# Editing a nanobody against a LytTR family protein

The target is a LytTR family DNA-binding domain-containing protein from Bacilli.

Target sequence: MQDEIINNLKYCYDSIIKQKKYAKSLFKFSVNSTTYFIDINDILFIESSHIPHLLTLATVDSKYNFYGKISDIDKDYENLYKISRSCLVNPQNIKKIEFNKREIYLKENFVKKFSLSKSKFLKAYQP

Starting nanobody, numbered sequentially along the chain: QVQLQESGGGLVQAGGSLRLSCAASGNTRSTLIMGWYRQAPGKEREFVAAIKRGGNTNYADSVKGRFTISRDNAKNTVYLQMNSLKPEDTAVYYCASKLETYWGQGTQVTVSS

This is the structural model for those sequences.
Amino acid sequence: MQDEIINNLKYCYDSIIKQKKYAKSLFKFSVNSTTYFIDINDILFIESSHIPHLLTLATVDSKYNFYGKISDIDKDYENLYKISRSCLVNPQNIKKIEFNKREIYLKENFVKKFSLSKSKFLKAYQP
Amino acid sequence: QVQLQESGGGLVQAGGSLRLSCAASGNTRSTLIMGWYRQAPGKEREFVAAIKRGGNTNYADSVKGRFTISRDNAKNTVYLQMNSLKPEDTAVYYCASKLETYWGQGTQVTVSS
Repeated sequence: MQDEIINNLKYCYDSIIKQKKYAKSLFKFSVNSTTYFIDINDILFIESSHIPHLLTLATVDSKYNFYGKISDIDKDYENLYKISRSCLVNPQNIKKIEFNKREIYLKENFVKKFSLSKSKFLKAYQP
Repeated sequence: QVQLQESGGGLVQAGGSLRLSCAASGNTRSTLIMGWYRQAPGKEREFVAAIKRGGNTNYADSVKGRFTISRDNAKNTVYLQMNSLKPEDTAVYYCASKLETYWGQGTQVTVSS
């Protein structure tokens, strides 16, 4: 009886911890009345479009457009890194960095430019 | 969020050594790459060194061979060992993380002749 109560409490605690870890891995945005939850591990990049404040999010198999600010996302999501004024990447999805061209190569053959000012910081990052 | 706290600055004679520390608190995903910058009076802030969690490093040419960046991942802390200090190393030294998104408050290093 006491052991069963303790085991039930452990199960509940583990479930809560797993749920908190999963929630920290989600990127949330809304389009009209629809809210999307995207696994951040699947996010390749988020970048500005030609339309003010309209951002493009790319995953390995989908793209989404939503209103937001690159600088806000940079501070709200610790696993999305701002490589320029117009682009965030998930560092887990970087395949290589070409410093002479200021290019970051992502999965699915996407290539994104990074700001020259980031070069020296990024040189510590080596595939 | 991440908070960065520098320590270890001070006054030292030319040729001397100092060790700076930067303790990071908060989300470890923001500390994948951490670095040091410095700003002397009347000058722009300049890069000093950076280190990735895996240990890879990059140094400014002006400090190579004299400064060593290192990290203790368990303490989420980055160090800058500064040897053979010169008066031109005098500056406020800033810790940064997440590609310059987060900055510490800075610690003063003064190298006297």

All structures and effects on binding here are computed predictions, not measurements.

## Variant 1

Problem: What happens when the nanobody's CDR1 takes L32I and I33H?

Solution: The pair is predicted to be very harmful, and no reliable binding pose emerges. Originally, L32 rests against target P91 and Y125 and hydrogen-bonds through its backbone to target Y81, while I33 meets target F121 and Y125. A polar histidine may suit this hydrophobic patch poorly, but either edit could be responsible.

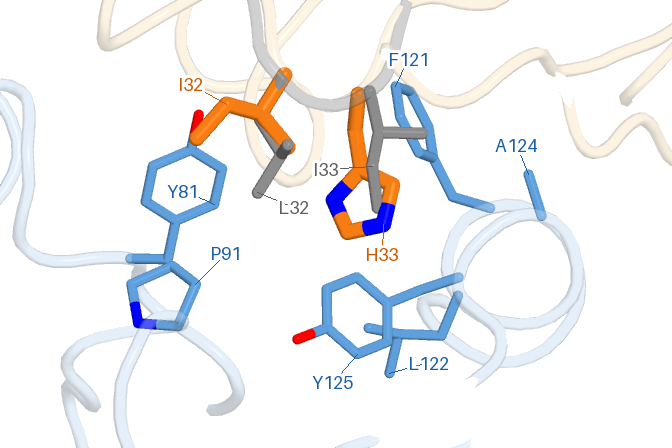
L32I and I33H overlaid on the earlier pose near target Y81, F121 and Y125, with old side chains gray, new ones orange and target residues blue. Only one of the repeated predictions is pictured each time, with dashes for its possible hydrogen bonds; the text follows the consensus of the predictions, so the two can differ.

## Variant 2

Problem: How does L32I fare alongside S97R in CDR3?

Solution: This variant heavily underperforms in silico, with no dependable pose. Binder S97 only grazes target F121, and a long, charged arginine may not fit there. L32I is common to both variants so far, which makes it suspect without isolating it.

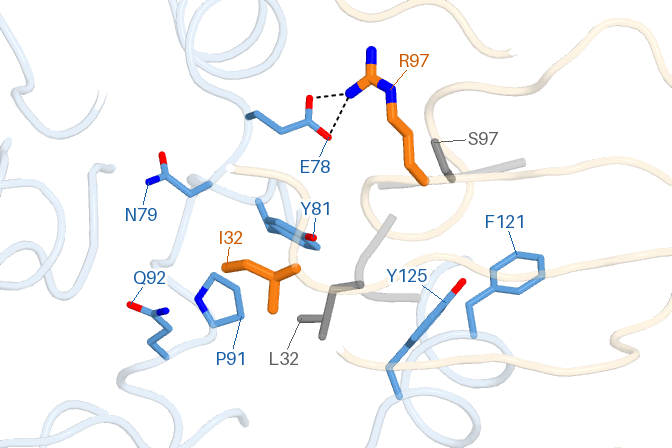
L32I and S97R with target Y81, P91, F121 and Y125.

## Variant 3

Problem: What does A96V, at the base of CDR3, do on its own?

Solution: The modelled interface improves, and A96V enters the working design. Alanine hardly reaches target F121, whereas valine sits against the ring. Its two extra methyl groups probably fill spare room, although binder L99 loses its own contact with F121.

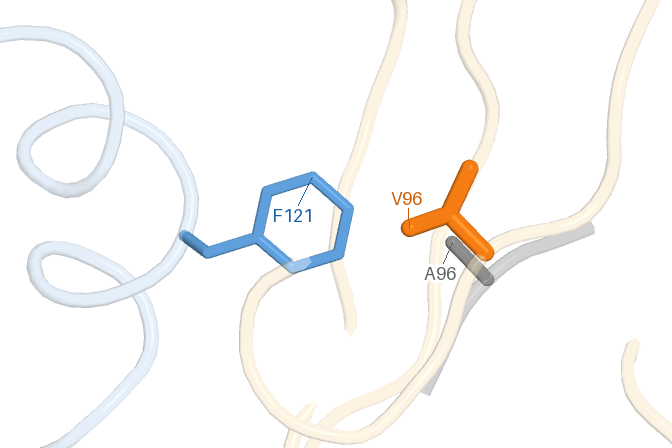
A96V beside target F121.

## Variant 4

Problem: What follows from placing a positive charge in CDR3 with L99K?

Solution: The modelled interaction gets much weaker, and the pose becomes uncertain. Binder L99 lies among target Y81, K118 and L122, with a backbone hydrogen bond to K118. Lysine likely brings charge into a largely nonpolar site that already has a lysine beside it.

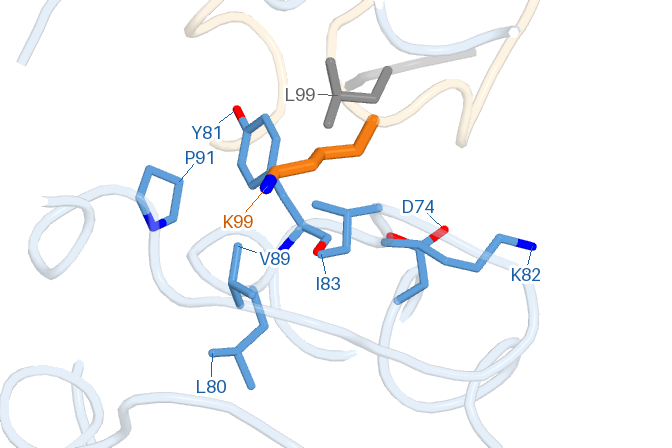
L99K overlaid on the earlier pose near target D74, Y81 and I83.

## Variant 5

Problem: What about the opposite charge, L99D, together with S30N in CDR1?

Solution: These edits are predicted to be very harmful, leaving no trustworthy pose. Binder S30 had hydrogen-bonded to target E78, and asparagine may disturb that bond. Aspartate also lacks the nonpolar surface that L99 offers target Y81 and L122, though the two effects cannot be separated.

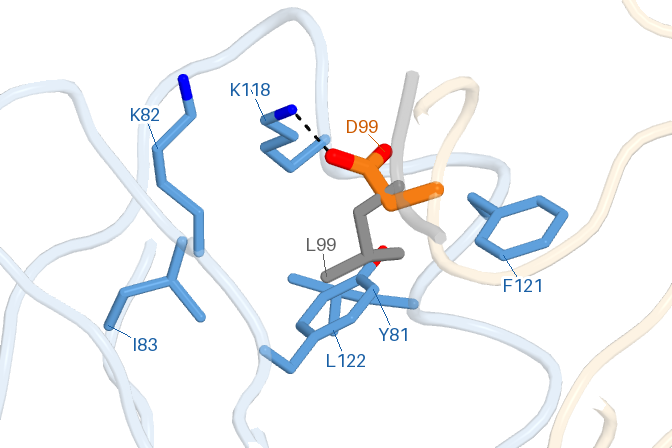
L99D with target Y81, K118, F121 and L122.

## Variant 6

Problem: How does CDR2 respond to two larger side chains, I51F and K52R?

Solution: The modelled interface deteriorates sharply. Binder position 51 only brushes target A124 before and after. Arginine at 52 stays against target Y125, adds A124 and moves its hydrogen bond from the Q126 backbone to that of Y125, while binder N56 gains contacts. None of this explains the drop, though phenylalanine might crowd the nanobody's own core.

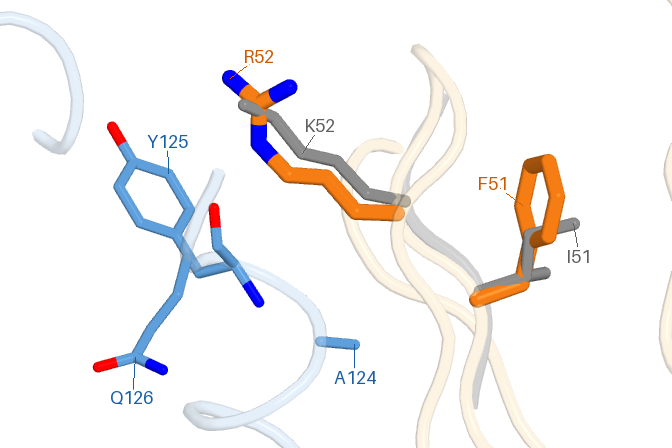
I51F and K52R near target A124, Y125 and Q126.

## Variant 7

Problem: What comes of I51Y and N58D, also in CDR2?

Solution: The variant falls far behind in silico and finds no convincing pose. Binder N58 had hydrogen-bonded to the backbone of target K120 and touched K123 and A124. Aspartate cannot donate such a bond, and another aromatic ring at 51 may add strain.

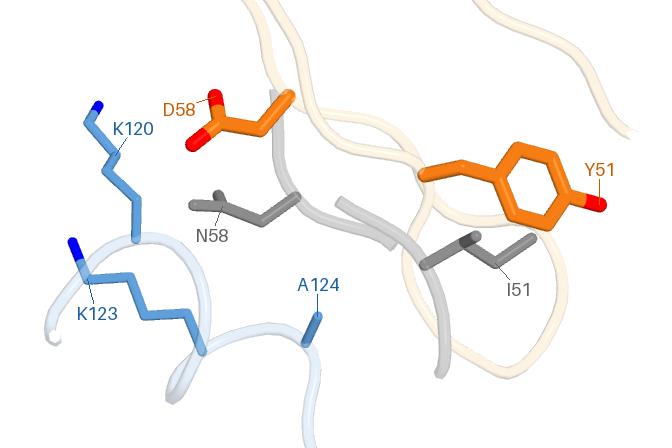
I51Y and N58D near target K120, K123 and A124.

## Variant 8

Problem: What is the effect of moving one methyl branch in CDR1 with I33L?

Solution: The edit is predicted to be harmless but no real help, so the working design stands. Leucine keeps target F121 and Y125 and adds A124. Meanwhile, binder L32 loses its contacts with target Y81, and binder L99 trades packing on target K118 for F121. These shifts seem to cancel.

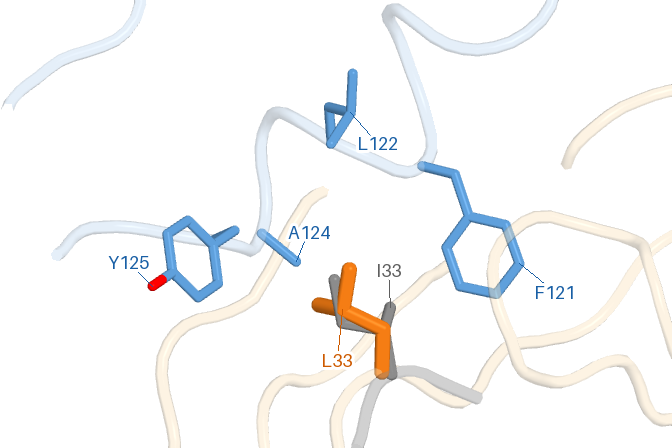
I33L with target F121, L122, A124 and Y125.

## Variant 9

Problem: How do N27K in CDR1 and K52R and N56S in CDR2 fare together?

Solution: The modelled interaction gets weaker. Binder K27 touches target E78 as asparagine did, without forming a salt bridge. R52 bonds to the target's Y125 backbone, and S56 takes over the bond to Q126. Binder S30 loses its hydrogen bond to target E78, which may contribute.

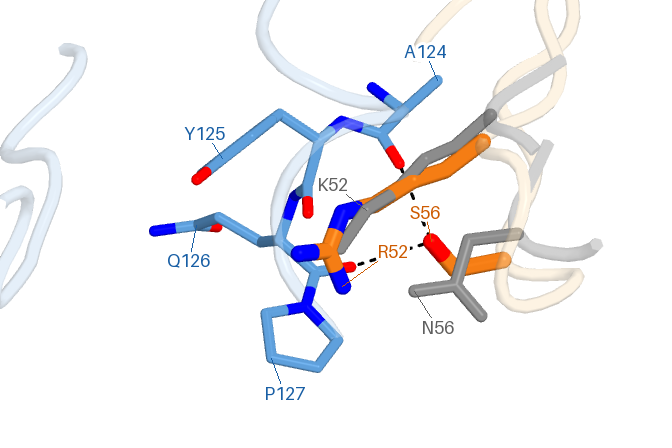
K52R and N56S near target A124, Y125 and Q126.

## Variant 10

Problem: What happens with one edit in each CDR: N27R, T57P and E100S?

Solution: The combination is predicted to be very harmful. Binder E100's salt bridge to target K118 becomes a plain hydrogen bond from serine. R27 merely keeps the contact with target E78, and proline at 57 loses a faint touch on target A124 and may distort CDR2. Several other hydrogen bonds rearrange, so the lost charge pair is only one plausible cause.

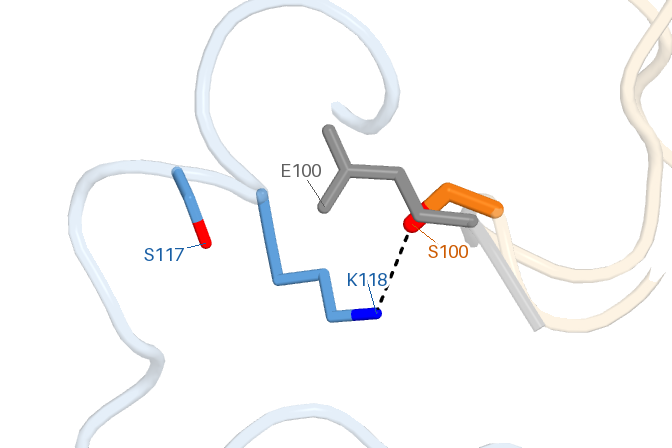
E100S beside target S117 and K118.

## Variant 11

Problem: What results from R29S and I33L in CDR1 with S97V in CDR3?

Solution: This variant outperforms by a wide margin in silico, and all three edits join the working design. Serine at 29 keeps arginine's contacts with target E78 and N79 and its backbone bond to Y81, so the long side chain appears dispensable. L33 adds target A124, V97 just reaches F121, and binder S30 gains a backbone bond to target Y81. Since I33L alone changed little, the gain probably involves R29S, S97V or the combination.

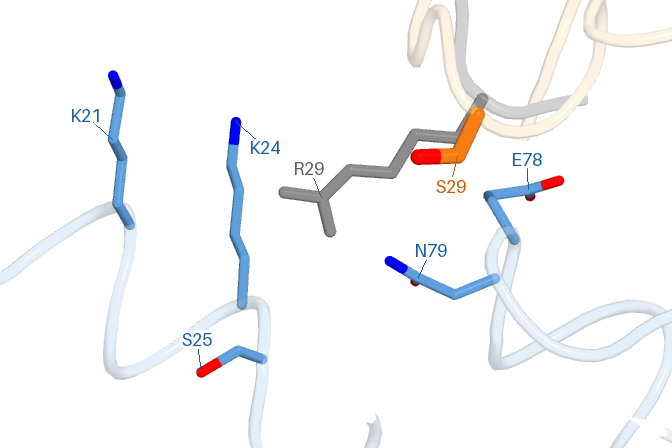
R29S near target K24, E78 and N79.

## Variant 12

Problem: What does an aromatic ring do at the base of CDR3, with V96F?

Solution: The modelled interface deteriorates greatly. Phenylalanine still meets target F121, but binder N27 and S29 lose target E78, and S29 also loses its bond to Y81. The ring probably overfills a space that suits valine, displacing CDR1.

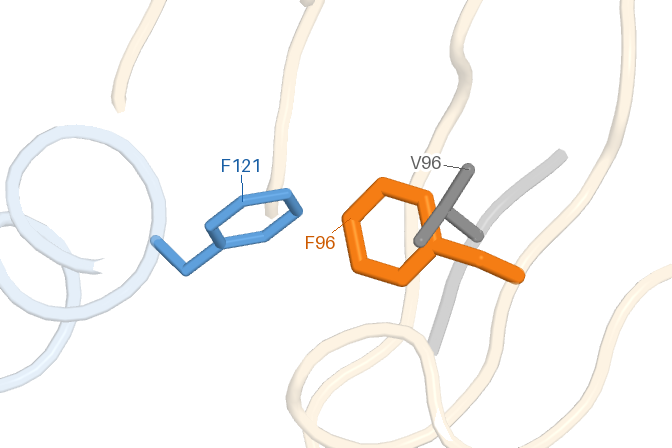
V96F beside target F121.

## Variant 13

Problem: How does CDR3 take L99V, E100Y and Y102A at once?

Solution: The modelled interaction gets far weaker, with no credible pose. Valine shortens the side chain that reached target Y81, F121 and L122. Tyrosine at 100 cannot form the salt bridge to target K118, and alanine at 102 cannot keep the side-chain bonds to target K75 and E78. Any of these could matter.

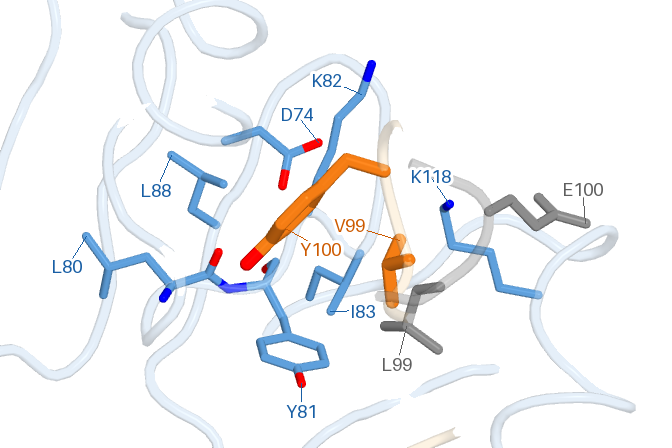
L99V and E100Y overlaid on the earlier pose near target Y81, I83 and K118.

## Variant 14

Problem: What if L99I is the only edit?

Solution: It is predicted to be very harmful. Isoleucine still touches target Y81 and F121 and now leans on K118, but it loses L122 and the backbone hydrogen bond to K118. The two isomers are similarly hydrophobic, so this site seems to need leucine's shape, branched farther from the backbone.

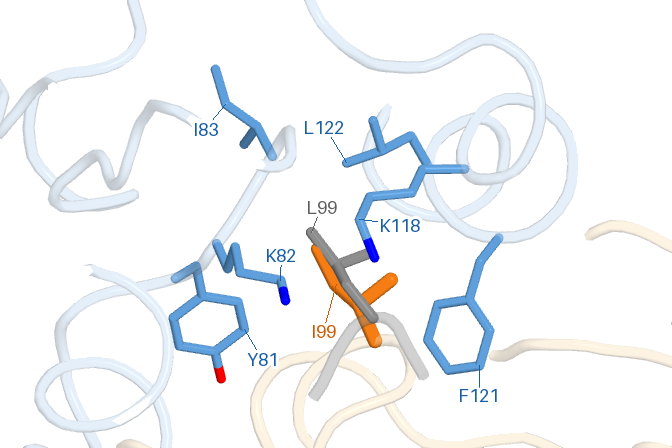
L99I among target Y81, K118, F121 and L122.

## Variant 15

Problem: What follows from T57I in CDR2 and K98D in CDR3?

Solution: The pair underperforms severely in silico, and its pose is unresolved. Binder K98 had formed a salt bridge with target D74 and hydrogen bonds to the backbone of D74, Y77 and L80. Aspartate would be expected to repel this oxygen-rich site. T57 only skims target K123 and A124, so K98D is the likelier cause, though it is not tested alone.

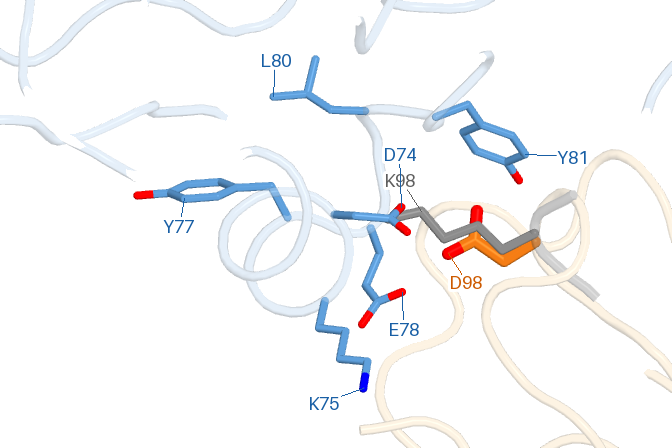
K98D overlaid on the earlier pose near target D74, Y77, E78 and L80.

## Variant 16

Problem: How does L99I behave in company with S29A and Y102R?

Solution: The modelled interface deteriorates drastically, and no pose is well supported. L99I was already very costly alone and may be enough to explain this. The effects of alanine near target E78 and N79, and of arginine replacing tyrosine's bonds to target K75 and E78, remain unknown.

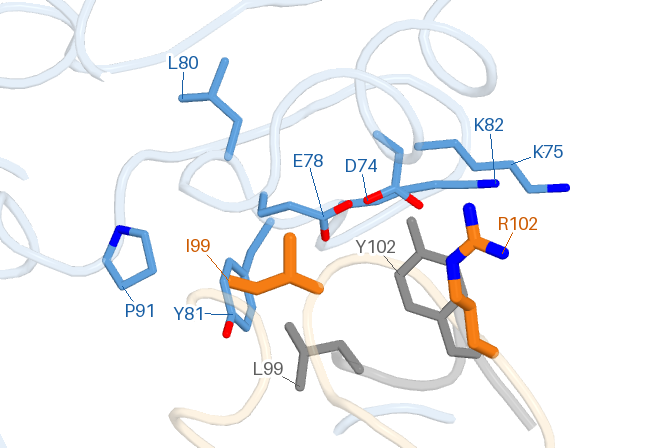
L99I and Y102R overlaid on the earlier pose near target K75, E78 and Y81.

## Variant 17

Problem: What happens with L32I and L33F in CDR1 plus V96Y in CDR3?

Solution: The modelled interaction gets much weaker, without a reliable pose. Binder L33 and V96 both contact target F121, so two new rings may crowd it, as V96F suggested for one. L32I also alters the side chain against target P91 and Y125, and blame cannot be assigned.

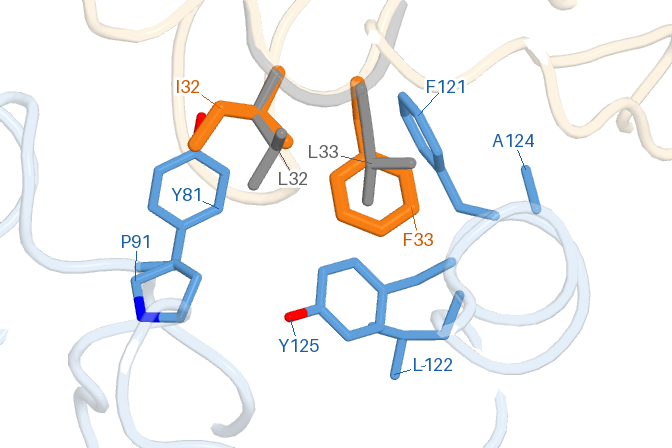
L32I and L33F overlaid on the earlier pose near target P91, F121 and Y125.

## Variant 18

Problem: What do K52M and N56H do in CDR2?

Solution: Together they are predicted to be helpful, and both enter the working design. Methionine gives up lysine's hydrogen bond to the target's Q126 backbone but lies along Y125 and Q126. Where asparagine scarcely met the target, histidine bonds to the backbone of K123 and A124 and rests against A124 and Q126. Both plausibly help cover the target's C-terminal end, but their shares are unknown.

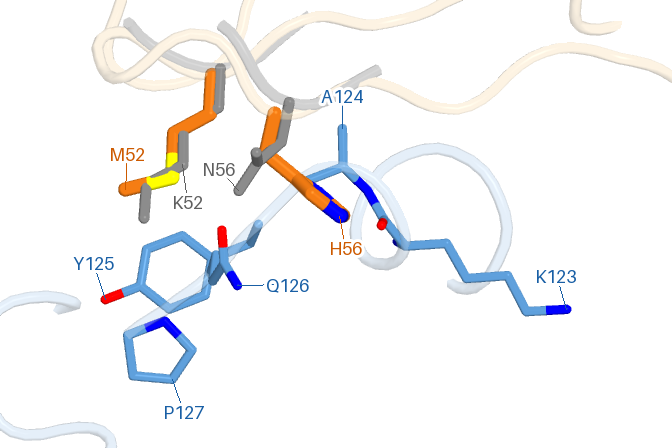
K52M and N56H with target K123, A124, Y125 and Q126.

## What this target wants

The best design carries R29S, I33L, K52M, N56H, A96V and S97V. It far outperforms the starting nanobody in silico, and its interface is predicted with confidence.

Final sequence: QVQLQESGGGLVQAGGSLRLSCAASGNTSSTLLMGWYRQAPGKEREFVAAIMRGGHTNYADSVKGRFTISRDNAKNTVYLQMNSLKPEDTAVYYCVVKLETYWGQGTQVTVSS

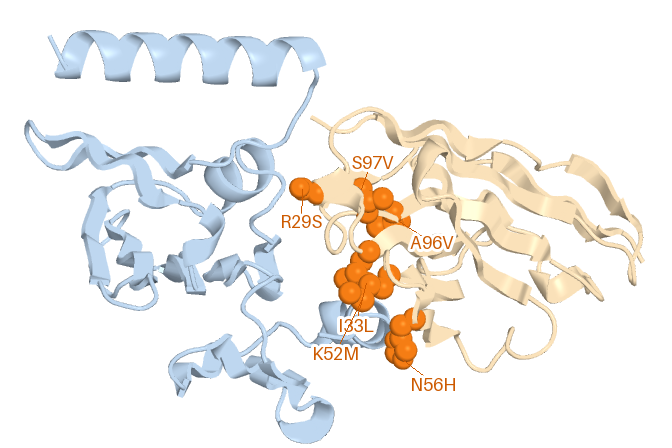
The final complex, with the target pale blue, the binder pale orange and side chains that differ from the start as orange spheres.

The predictions favor moderately sized nonpolar side chains around target F121, L122 and Y125. Leucine at binder 99 and valine at 96 have the clearest support. Leucine or isoleucine serves at 33, and leucine is the safer choice at 32.

Around this patch, the favored designs keep binder K98 against target D74 and its neighboring backbone oxygens, E100 paired with target K118, and N58 bonded to the target's K120 backbone. CDR1 holds target Y81 through backbone bonds, and serine suffices at 29. Methionine at 52 with histidine at 56 suits target residues 123 to 126.

The predictions argue against replacing binder L99, even with isoleucine, and against aromatic bulk at 96. With less certainty, because these edits never come alone, they also disfavor L32I, rings at 51, arginine at 52 and loss of the native charges at 98 and 100.